# Nanobody substitutions against an NC10 peptidase A2 domain protein

The target is a peptidase A2 domain-containing protein from an unclassified member of candidate division NC10, and the sequence used may be just one domain of it. The site combines a patch of β-strand surface with neighboring loops.

Target sequence: MGTFSVAVTVAHPTEPGSTARLELLVDTGATISFVPADVLANLGIEPRWAEREFETASGAVIRRRVGVASLAVDGHETITPVVFGEPGDAKVLGAVALDSLGLVVDPIARRLIPRRFLALREFLTLR

Starting nanobody (VHH): QVQLQESGGGLVQAGGSLRLSCAASGNDVSLVRNGWYRQAPGKEREFVAAINASGITKYADSVKGRFTISRDNAKNTVYLQMNSLKPEDTAVYYCASALPEYWGQGTQVTVSS

Structure prediction before any mutation:
């Protein structure tokens, strides 16, 4: 699949302070974003829900905890659920986060663009 | 794309006041967390104040009651009102946007005793 990564800034959802910046693979097939658990812990983010099951690309079922974080990408910001990823898990920016950020994938340019620009792009290419 | 420009710094006597401004372009300050940080010579950059998209504010303990962060969404500008200034407030003050993801170039504040 033609995938790409973006730089994402991660922060505590309510407390200003330190941030973490890391590369996440843009993956619209993943519902919830996966961020390394140690990154989240260092930001003071704690799990908020019981473990949830996730199916990996190989079809394996894994169990991970979920919390809430602030994410920023290209000047867009949201508060969104994040999975506490374990070593070996993919680090992904998922569909819920992308929708909440108002961003969509431009598969030609392999980058994220605002949703309103996607509609304009489709109009221009249909001419 | 996002650009931040600070202004309003300068030299002031202890007990005085200054108002810093941060004009933003390339984003909408009403949709992101914005803040002010400062760095004194030889020290690490430290948090001063933040305002989130909902307008909720947070302050470092060292400035609570003296500093006020605010924003003007129509001007896409964030402010830091600094009252009762002390020599230990001397630093370069940086505007920050989107958690922060972006930083201004800084404005010097010098408080003489």
């Amino acid at each position: 699949m033609g995938t790409f990564s973006v730089a994402v800034t991660v922060a505590h959802p309510t407390e200003p302070g330190s941030t973490a910046r890391l590369e996440l693979l843009v993956d619209t097939g993943a519902t919830i974003s996966f961020v390394p658990a140690d990154v989240l812990a260092n930001l003071g983010i704690e799990p908020r829900w019981a473990e949830r099951e996730f199916e990996t690309a190989s079809g394996a079922v894994i169990r991970r905890r979920v919390g809430v974080a602030s994410l920023a990408v290209d000047g867009h910001e949201t508060i969104t659920p994040v999975v506490f990823g374990e070593p070996g898990d993919a680090k992904v920016l998922g569909a819920v986060a992308l929708d909440s950020l108002g961003l969509v994938v431009d598969p030609i340019a392999r980058r994220l663009i605002p949703r309103r620009f996607l509609a304009l792009r489709e109009f221009l290419t249909l001419r | 794309q996002v650009q931040l420009q600070e202004s309003g710094g300068g030299l002031v006597q202890a007990g005085g006041s200054l108002r810093l401004s941060c004009a933003a372009s390339g984003n909408d300050v009403s949709l992101v967390r914005n803040g002010w940080y400062r760095q004194a010579p030889g020290k690490e950059r430290e948090f001063v104040a933040a305002i989130n998209a909902s307008g909720i504010t947070k302050y470092a303990d060292s400035v609570k009651g003296r500093f006020t962060i605010s924003r003007d969404n129509a001007k896409n500008t964030v402010y830091l009102q600094m009252n009762s200034l002390k020599p230990e407030d001397t630093a370069v003050y940086y505007c920050a946007s989107a958690l922060p993801e972006y930083w201004g170039q800084g404005t010097q504040v010098t408080v003489s005793s």

Nothing here is measured: every structure and every effect on binding is a computational prediction. Residues are numbered sequentially along each chain, not by an antibody numbering scheme. All substitutions are in the nanobody, and each variant is made from and compared with the running best, initially the starting design.

## Tyr102Gly

Tyr102Gly is a large predicted loss. In the starting design, this CDR3 tyrosine rests against target Asp74 and Gly75 and hydrogen-bonds to the Gly75 backbone. With glycine, the nanobody cannot be placed reliably. Losing the ring and loosening the backbone may both contribute.

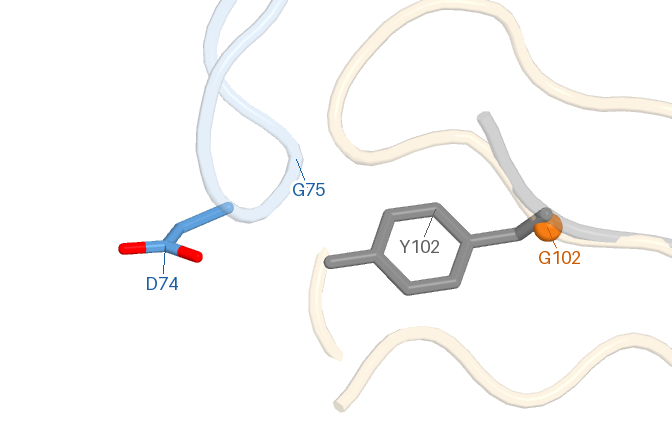
Tyr102Gly overlaid on the earlier pose near target Asp74 and Gly75, with the old side chain in gray, the new residue in orange and target residues in blue. The close-ups each come from a single predicted structure, whose polar contacts are dashed; a bond that most other predictions lack is treated as absent in the text.

## Glu101Asp

Predicted affinity falls with Glu101Asp. The CDR3 glutamate lies against target Ala72 and Val73 and hydrogen-bonds to the backbone of Asp74 and Gly75, despite sharing Asp74's negative charge. The variant's pose is uncertain. Aspartate keeps the charge on a shorter side chain, so it may retain the repulsion while giving up useful reach.

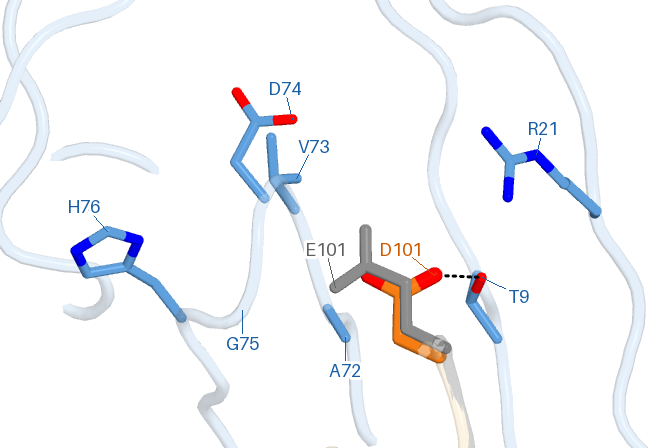
Glu101Asp with target residues including Ala72, Val73, Asp74 and Gly75.

## Ala50Gly

Ala50Gly leaves predicted affinity about the same. The CDR2 alanine touches target Pro16, whereas glycine makes no consistent contact, suggesting that the methyl group contributes little. The running best keeps alanine.

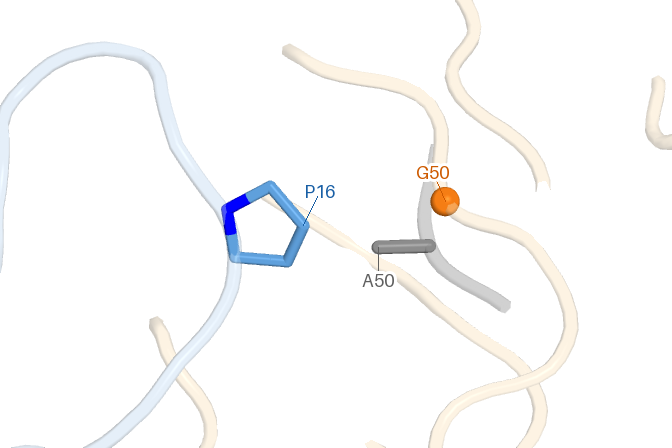
Ala50Gly beside target Pro16.

## Tyr102Asn

Tyr102Asn underperforms in silico by a wide margin, and no dependable binding mode emerges. Asparagine can form hydrogen bonds but lacks the broad ring that tyrosine lays against target Asp74 and Gly75. A small polar group seems insufficient here.

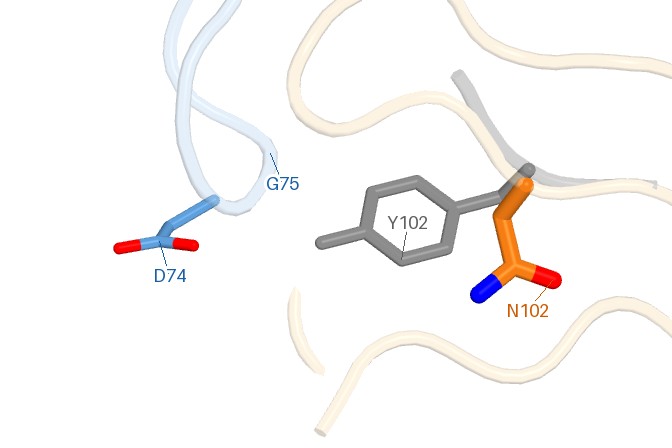
Tyr102Asn overlaid on the earlier pose, with target Asp74 and Gly75.

## Arg33Phe

With Arg33Phe, predicted affinity falls sharply. This CDR1 arginine hydrogen-bonds to the backbone of target His12 and Pro13, while its own backbone bonds to target Glu77. The variant has no well-defined pose. Phenylalanine offers bulk but no side-chain donors, which probably leaves that target loop unanchored.

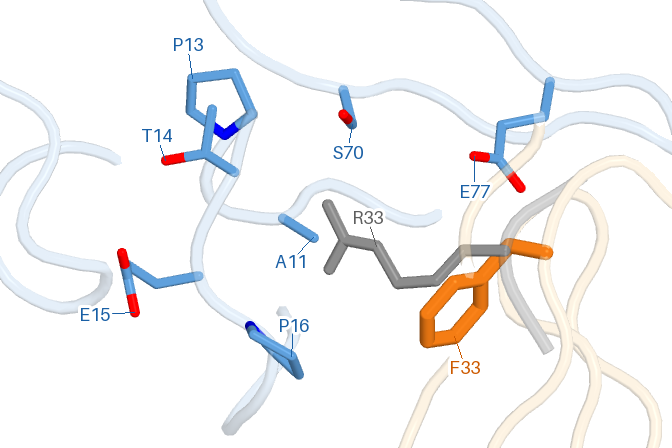
Arg33Phe overlaid on the earlier pose, with target residues including Pro13, Ser70 and Glu77.

## Ala98Gly

Ala98Gly is computed to be strongly unfavorable, leaving the docking uncertain. The CDR3 alanine only grazes target Ala72, Gly75 and Glu77, so its contacts do not explain a loss this large. Glycine may make the loop too flexible to position neighboring nanobody Leu99, which sits on the target's strands.

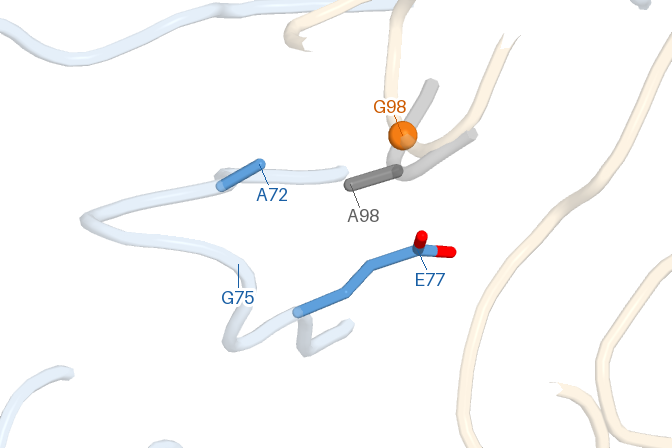
Ala98Gly overlaid on the earlier pose, with target Ala72, Gly75 and Glu77.

## Arg33Asn

Arg33Asn brings a large predicted loss and no trustworthy pose. Asparagine can donate hydrogen bonds, but it is neutral and probably too short to reach the backbone of target His12 and Pro13. Together with the phenylalanine result, this suggests a need for both length and donors.

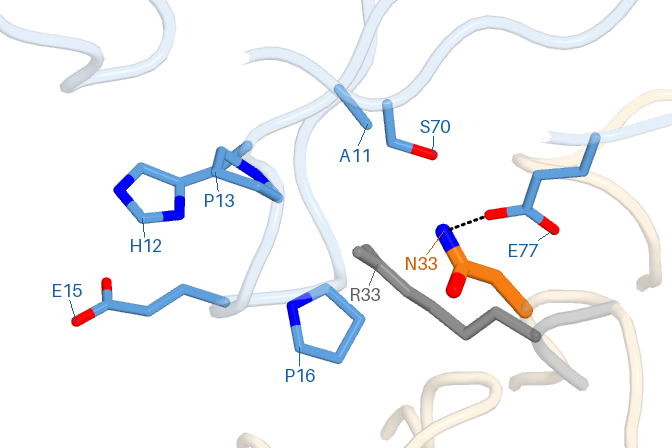
Arg33Asn with target residues including His12, Pro13, Ser70 and Glu77.

## Asn52Phe

Asn52Phe outperforms the starting design in silico. The CDR2 asparagine has no stable target contact, while phenylalanine reaches target Thr14 and Pro16. Aromatic rings pair well with proline, and the added nonpolar contact plausibly explains the gain. This variant becomes the running best.

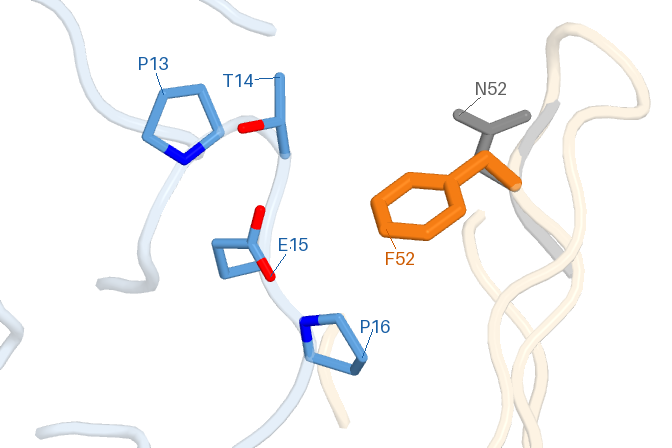
Asn52Phe beside the target loop from Pro13 to Pro16.

## Phe52Gly

Predicted affinity is much lower with Phe52Gly. The ring that covers target Thr14 and Pro16 is gone, and the complex is no longer modelled reliably. The original asparagine also lacked those contacts, so extra flexibility in CDR2 may add to the cost. Phe52 stays.

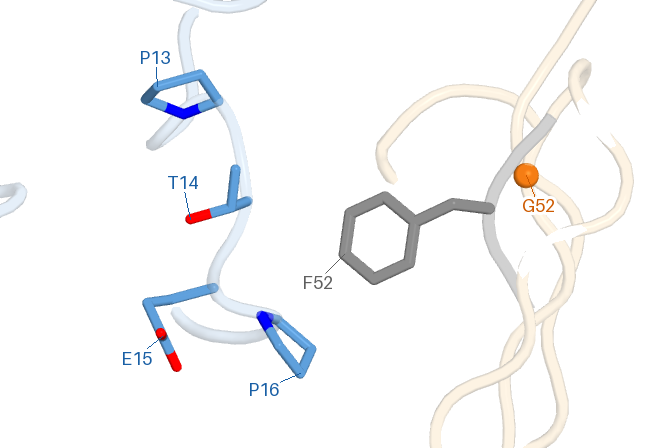
Phe52Gly with target Pro13, Thr14, Glu15 and Pro16.

## Glu101Gln

Predicted affinity rises with Glu101Gln. Glutamate places a negative charge near target Asp74 while bonding to the backbone there and at Gly75. Glutamine instead hydrogen-bonds to target Thr9 and the backbone of Ala72 and Gly75, and lies against Thr9 and Ala72. Unlike aspartate, it keeps the length, removes the charge and adds a donor, a likely better match for this spot. The substitution joins Phe52 in the running best.

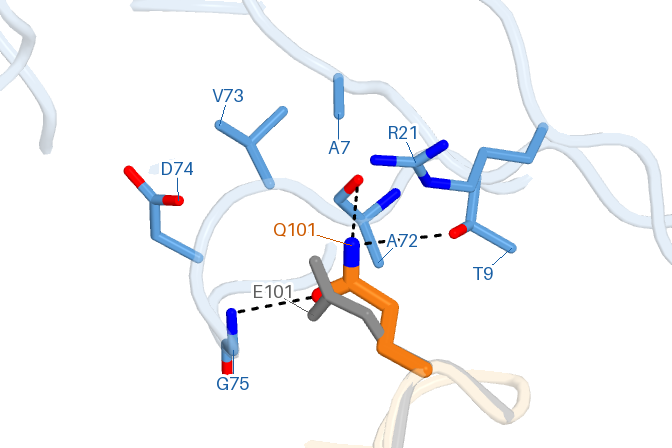
Glu101Gln with target residues including Thr9, Ala72, Asp74 and Gly75.

## Lys58Ile

Lys58Ile is strongly unfavorable in the computation. In the running best, this CDR2 lysine forms a salt bridge with target Glu15, hydrogen-bonds to the Thr14 backbone and leans on Pro16. Isoleucine can supply neither polar interaction, which probably explains why the variant finds no convincing pose.

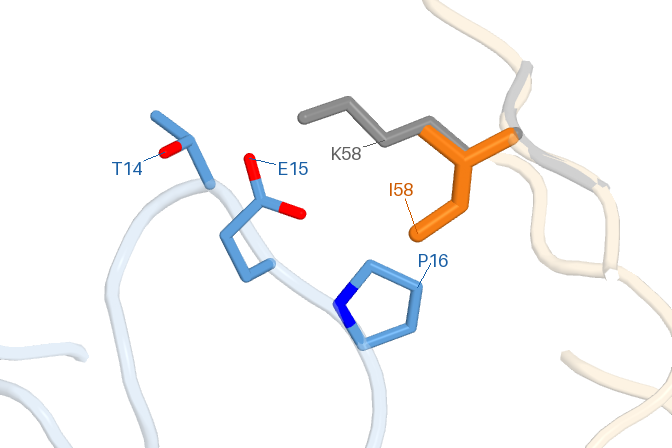
Lys58Ile overlaid on the earlier pose, with target Thr14, Glu15 and Pro16.

## Ala50Leu

Ala50Leu underperforms in silico. Although larger than alanine, leucine only brushes target Pro16, and nanobody Phe52 and Lys58 both lose their packing against that proline. A new salt bridge between nanobody Arg33 and target Glu77 does not compensate. The extra bulk appears to push the loop away from its other partners.

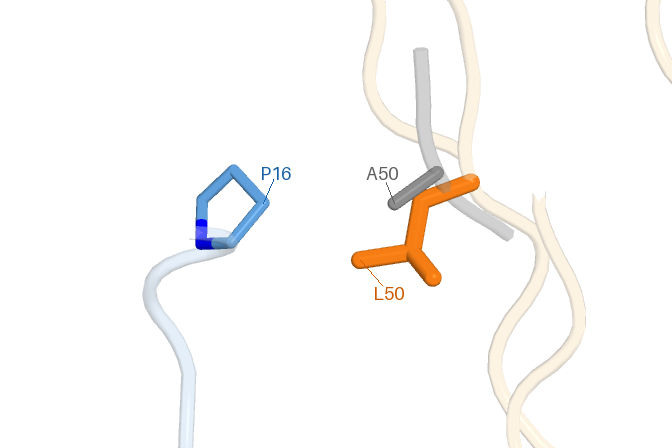
Ala50Leu next to target Pro16.

## Pro100Asp

Pro100Asp gives a predicted gain. The CDR3 proline makes only glancing contact with target Thr9 and Thr19, whereas aspartate settles against Thr19. Nanobody framework residues Tyr37 and Phe47 also pick up contact with target Gly17. Aspartate forms no salt bridge, so the benefit may come from releasing proline's backbone constraint and letting the nanobody sit closer. The running best now carries Phe52, Asp100 and Gln101.

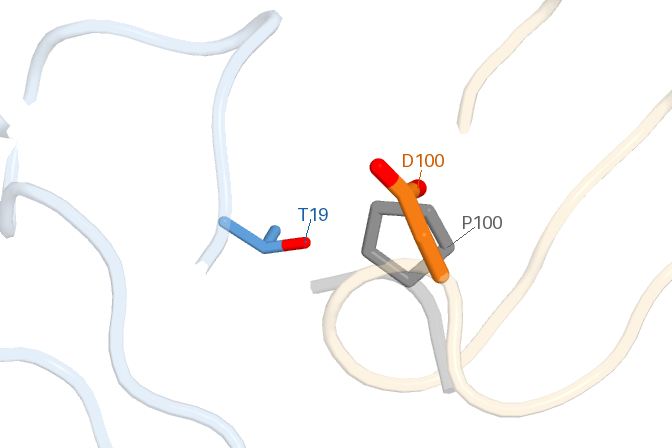
Pro100Asp beside target Thr19.

## Arg33Phe on the updated background

Arg33Phe is a large predicted loss on this background too. Arginine now hydrogen-bonds to target Ser70, in addition to its bonds with the His12 and Pro13 backbone and its main-chain bond to Glu77. With phenylalanine the pose is again unresolved, so the gains elsewhere do not seem to make arginine dispensable.

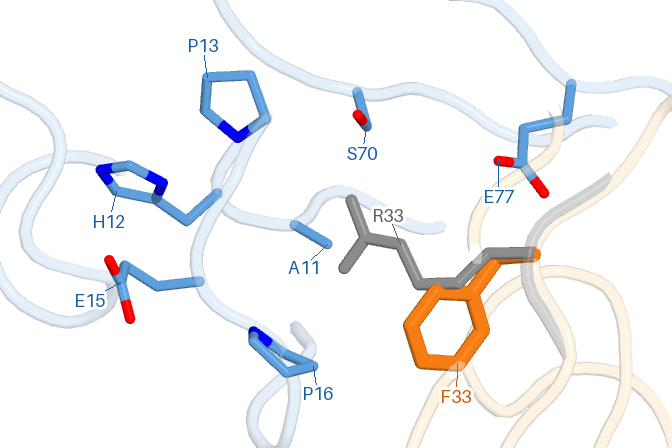
Arg33Phe overlaid on the earlier pose, with target residues including His12, Pro13, Ser70 and Glu77.

## Leu99Ile

Predicted affinity is lower with Leu99Ile. In this CDR3 position, both isomers contact target Thr9, Ala11, Ser70, Leu71, Ala72 and Glu77, but with isoleucine nanobody Arg33 loses its hydrogen bond to the target Pro13 backbone. Branching closer to the main chain may shift the fit enough to disturb that bond. Leucine is retained.

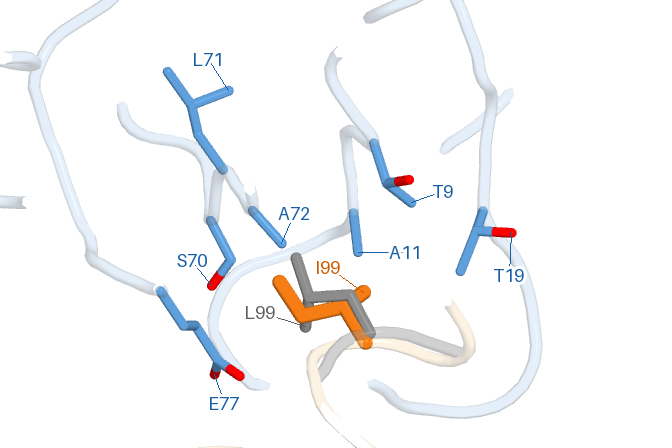
Leu99Ile with target residues including Thr9, Ala11, Ser70, Leu71, Ala72 and Glu77.

## Leu31His

Leu31His is computed to be roughly neutral. Leucine and histidine each make only marginal contact with target Glu77, consistent with a CDR1 position at the rim of the interface. The running best is unchanged.

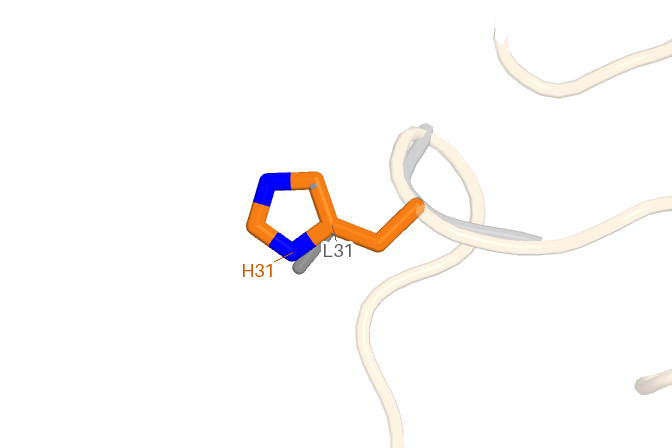
Leu31His, with no target residue close enough to be drawn.

## Tyr102Asp

Tyr102Asp lowers predicted affinity. Tyrosine in the running best covers target Gly75 and hydrogen-bonds to its backbone, while aspartate hardly reaches it. As with glycine and asparagine, the missing ring is the likely cause. The loss is smaller than theirs, but the background differs, so aspartate cannot be ranked directly against them.

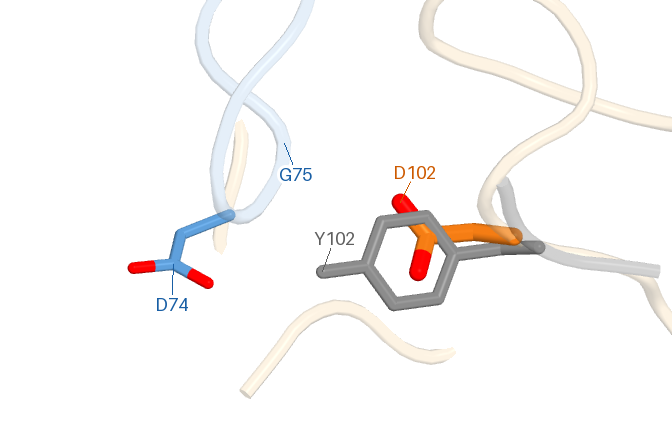
Tyr102Asp with target Asp74 and Gly75.

## Ala50Lys

Predicted affinity falls steeply with Ala50Lys, and the nanobody's placement becomes unreliable. A long, charged side chain replaces the methyl group that meets target Pro16. With glycine tolerated and leucine unfavorable, crowding is the likely problem, perhaps compounded by burying a charge.

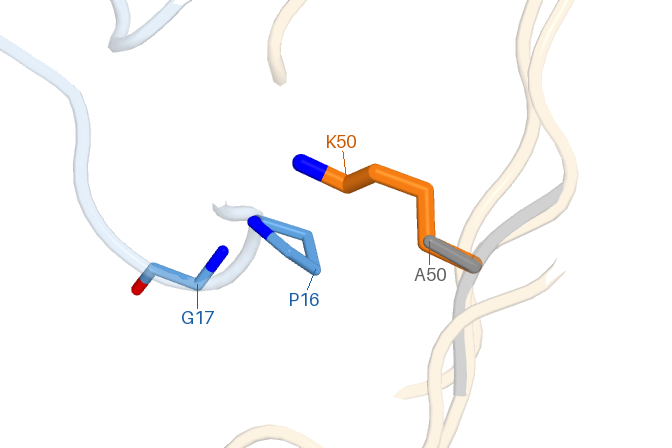
Ala50Lys overlaid on the earlier pose, with target Pro16 and Gly17.

## Phe52Val

Phe52Val underperforms heavily in silico. Valine keeps contact with target Pro16 but no longer reaches Thr14. Nanobody Arg33 now lies against Pro16 and loses its hydrogen bonds to target Ser70 and the His12 and Pro13 backbone. Hydrophobicity alone is therefore not enough, and this disruption may be why valine seems to cost more than the original asparagine. Phenylalanine is kept.

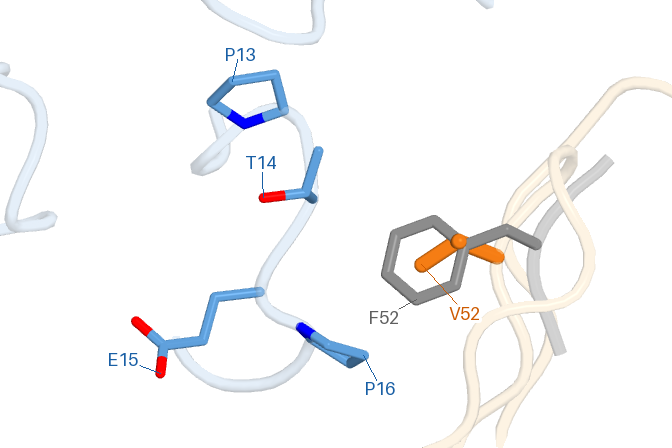
Phe52Val beside the target loop from Pro13 to Pro16.

## The overall best design

The best design is Asn52Phe/Pro100Asp/Glu101Gln. It far outperforms the starting nanobody in silico, and its interface is predicted with confidence.

Final sequence: QVQLQESGGGLVQAGGSLRLSCAASGNDVSLVRNGWYRQAPGKEREFVAAIFASGITKYADSVKGRFTISRDNAKNTVYLQMNSLKPEDTAVYYCASALDQYWGQGTQVTVSS

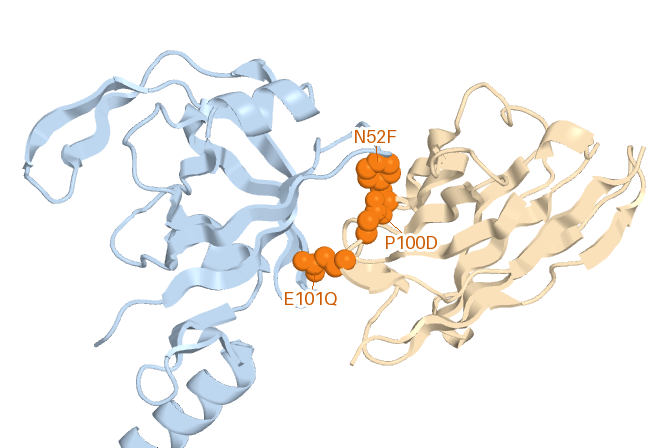
The whole final complex, with the target in pale blue, the nanobody in pale orange and the side chains changed by Asn52Phe/Pro100Asp/Glu101Gln as orange spheres.

## What this target wants from a binder

Along the target loop from His12 to Gly17, the predictions favor long, positively charged donors and an aromatic ring. Nanobody Arg33 bonds to the loop's backbone and to target Ser70, Lys58 pairs with target Glu15, and Phe52 covers target Thr14 and Pro16. Nanobody position 50 is best kept small, apparently leaving room for its neighbors to close around Pro16. Framework Tyr37 and Phe47 also touch this loop, though neither is varied.

On the target's strands and the turn at Asp74 and Gly75, the predictions favor a CDR3 with alanine at 98, leucine at 99, aspartate rather than proline at 100, a long neutral amide at 101 and tyrosine at 102. Nanobody position 31 appears more permissive, accepting leucine or histidine.

The predictions disfavor replacing Arg33 or Lys58 with shorter or nonpolar residues, adding bulk at 50, removing the rings at 52 or 102, and introducing glycine at 98 or isoleucine at 99. They also argue against a negative charge at 101, close to target Asp74.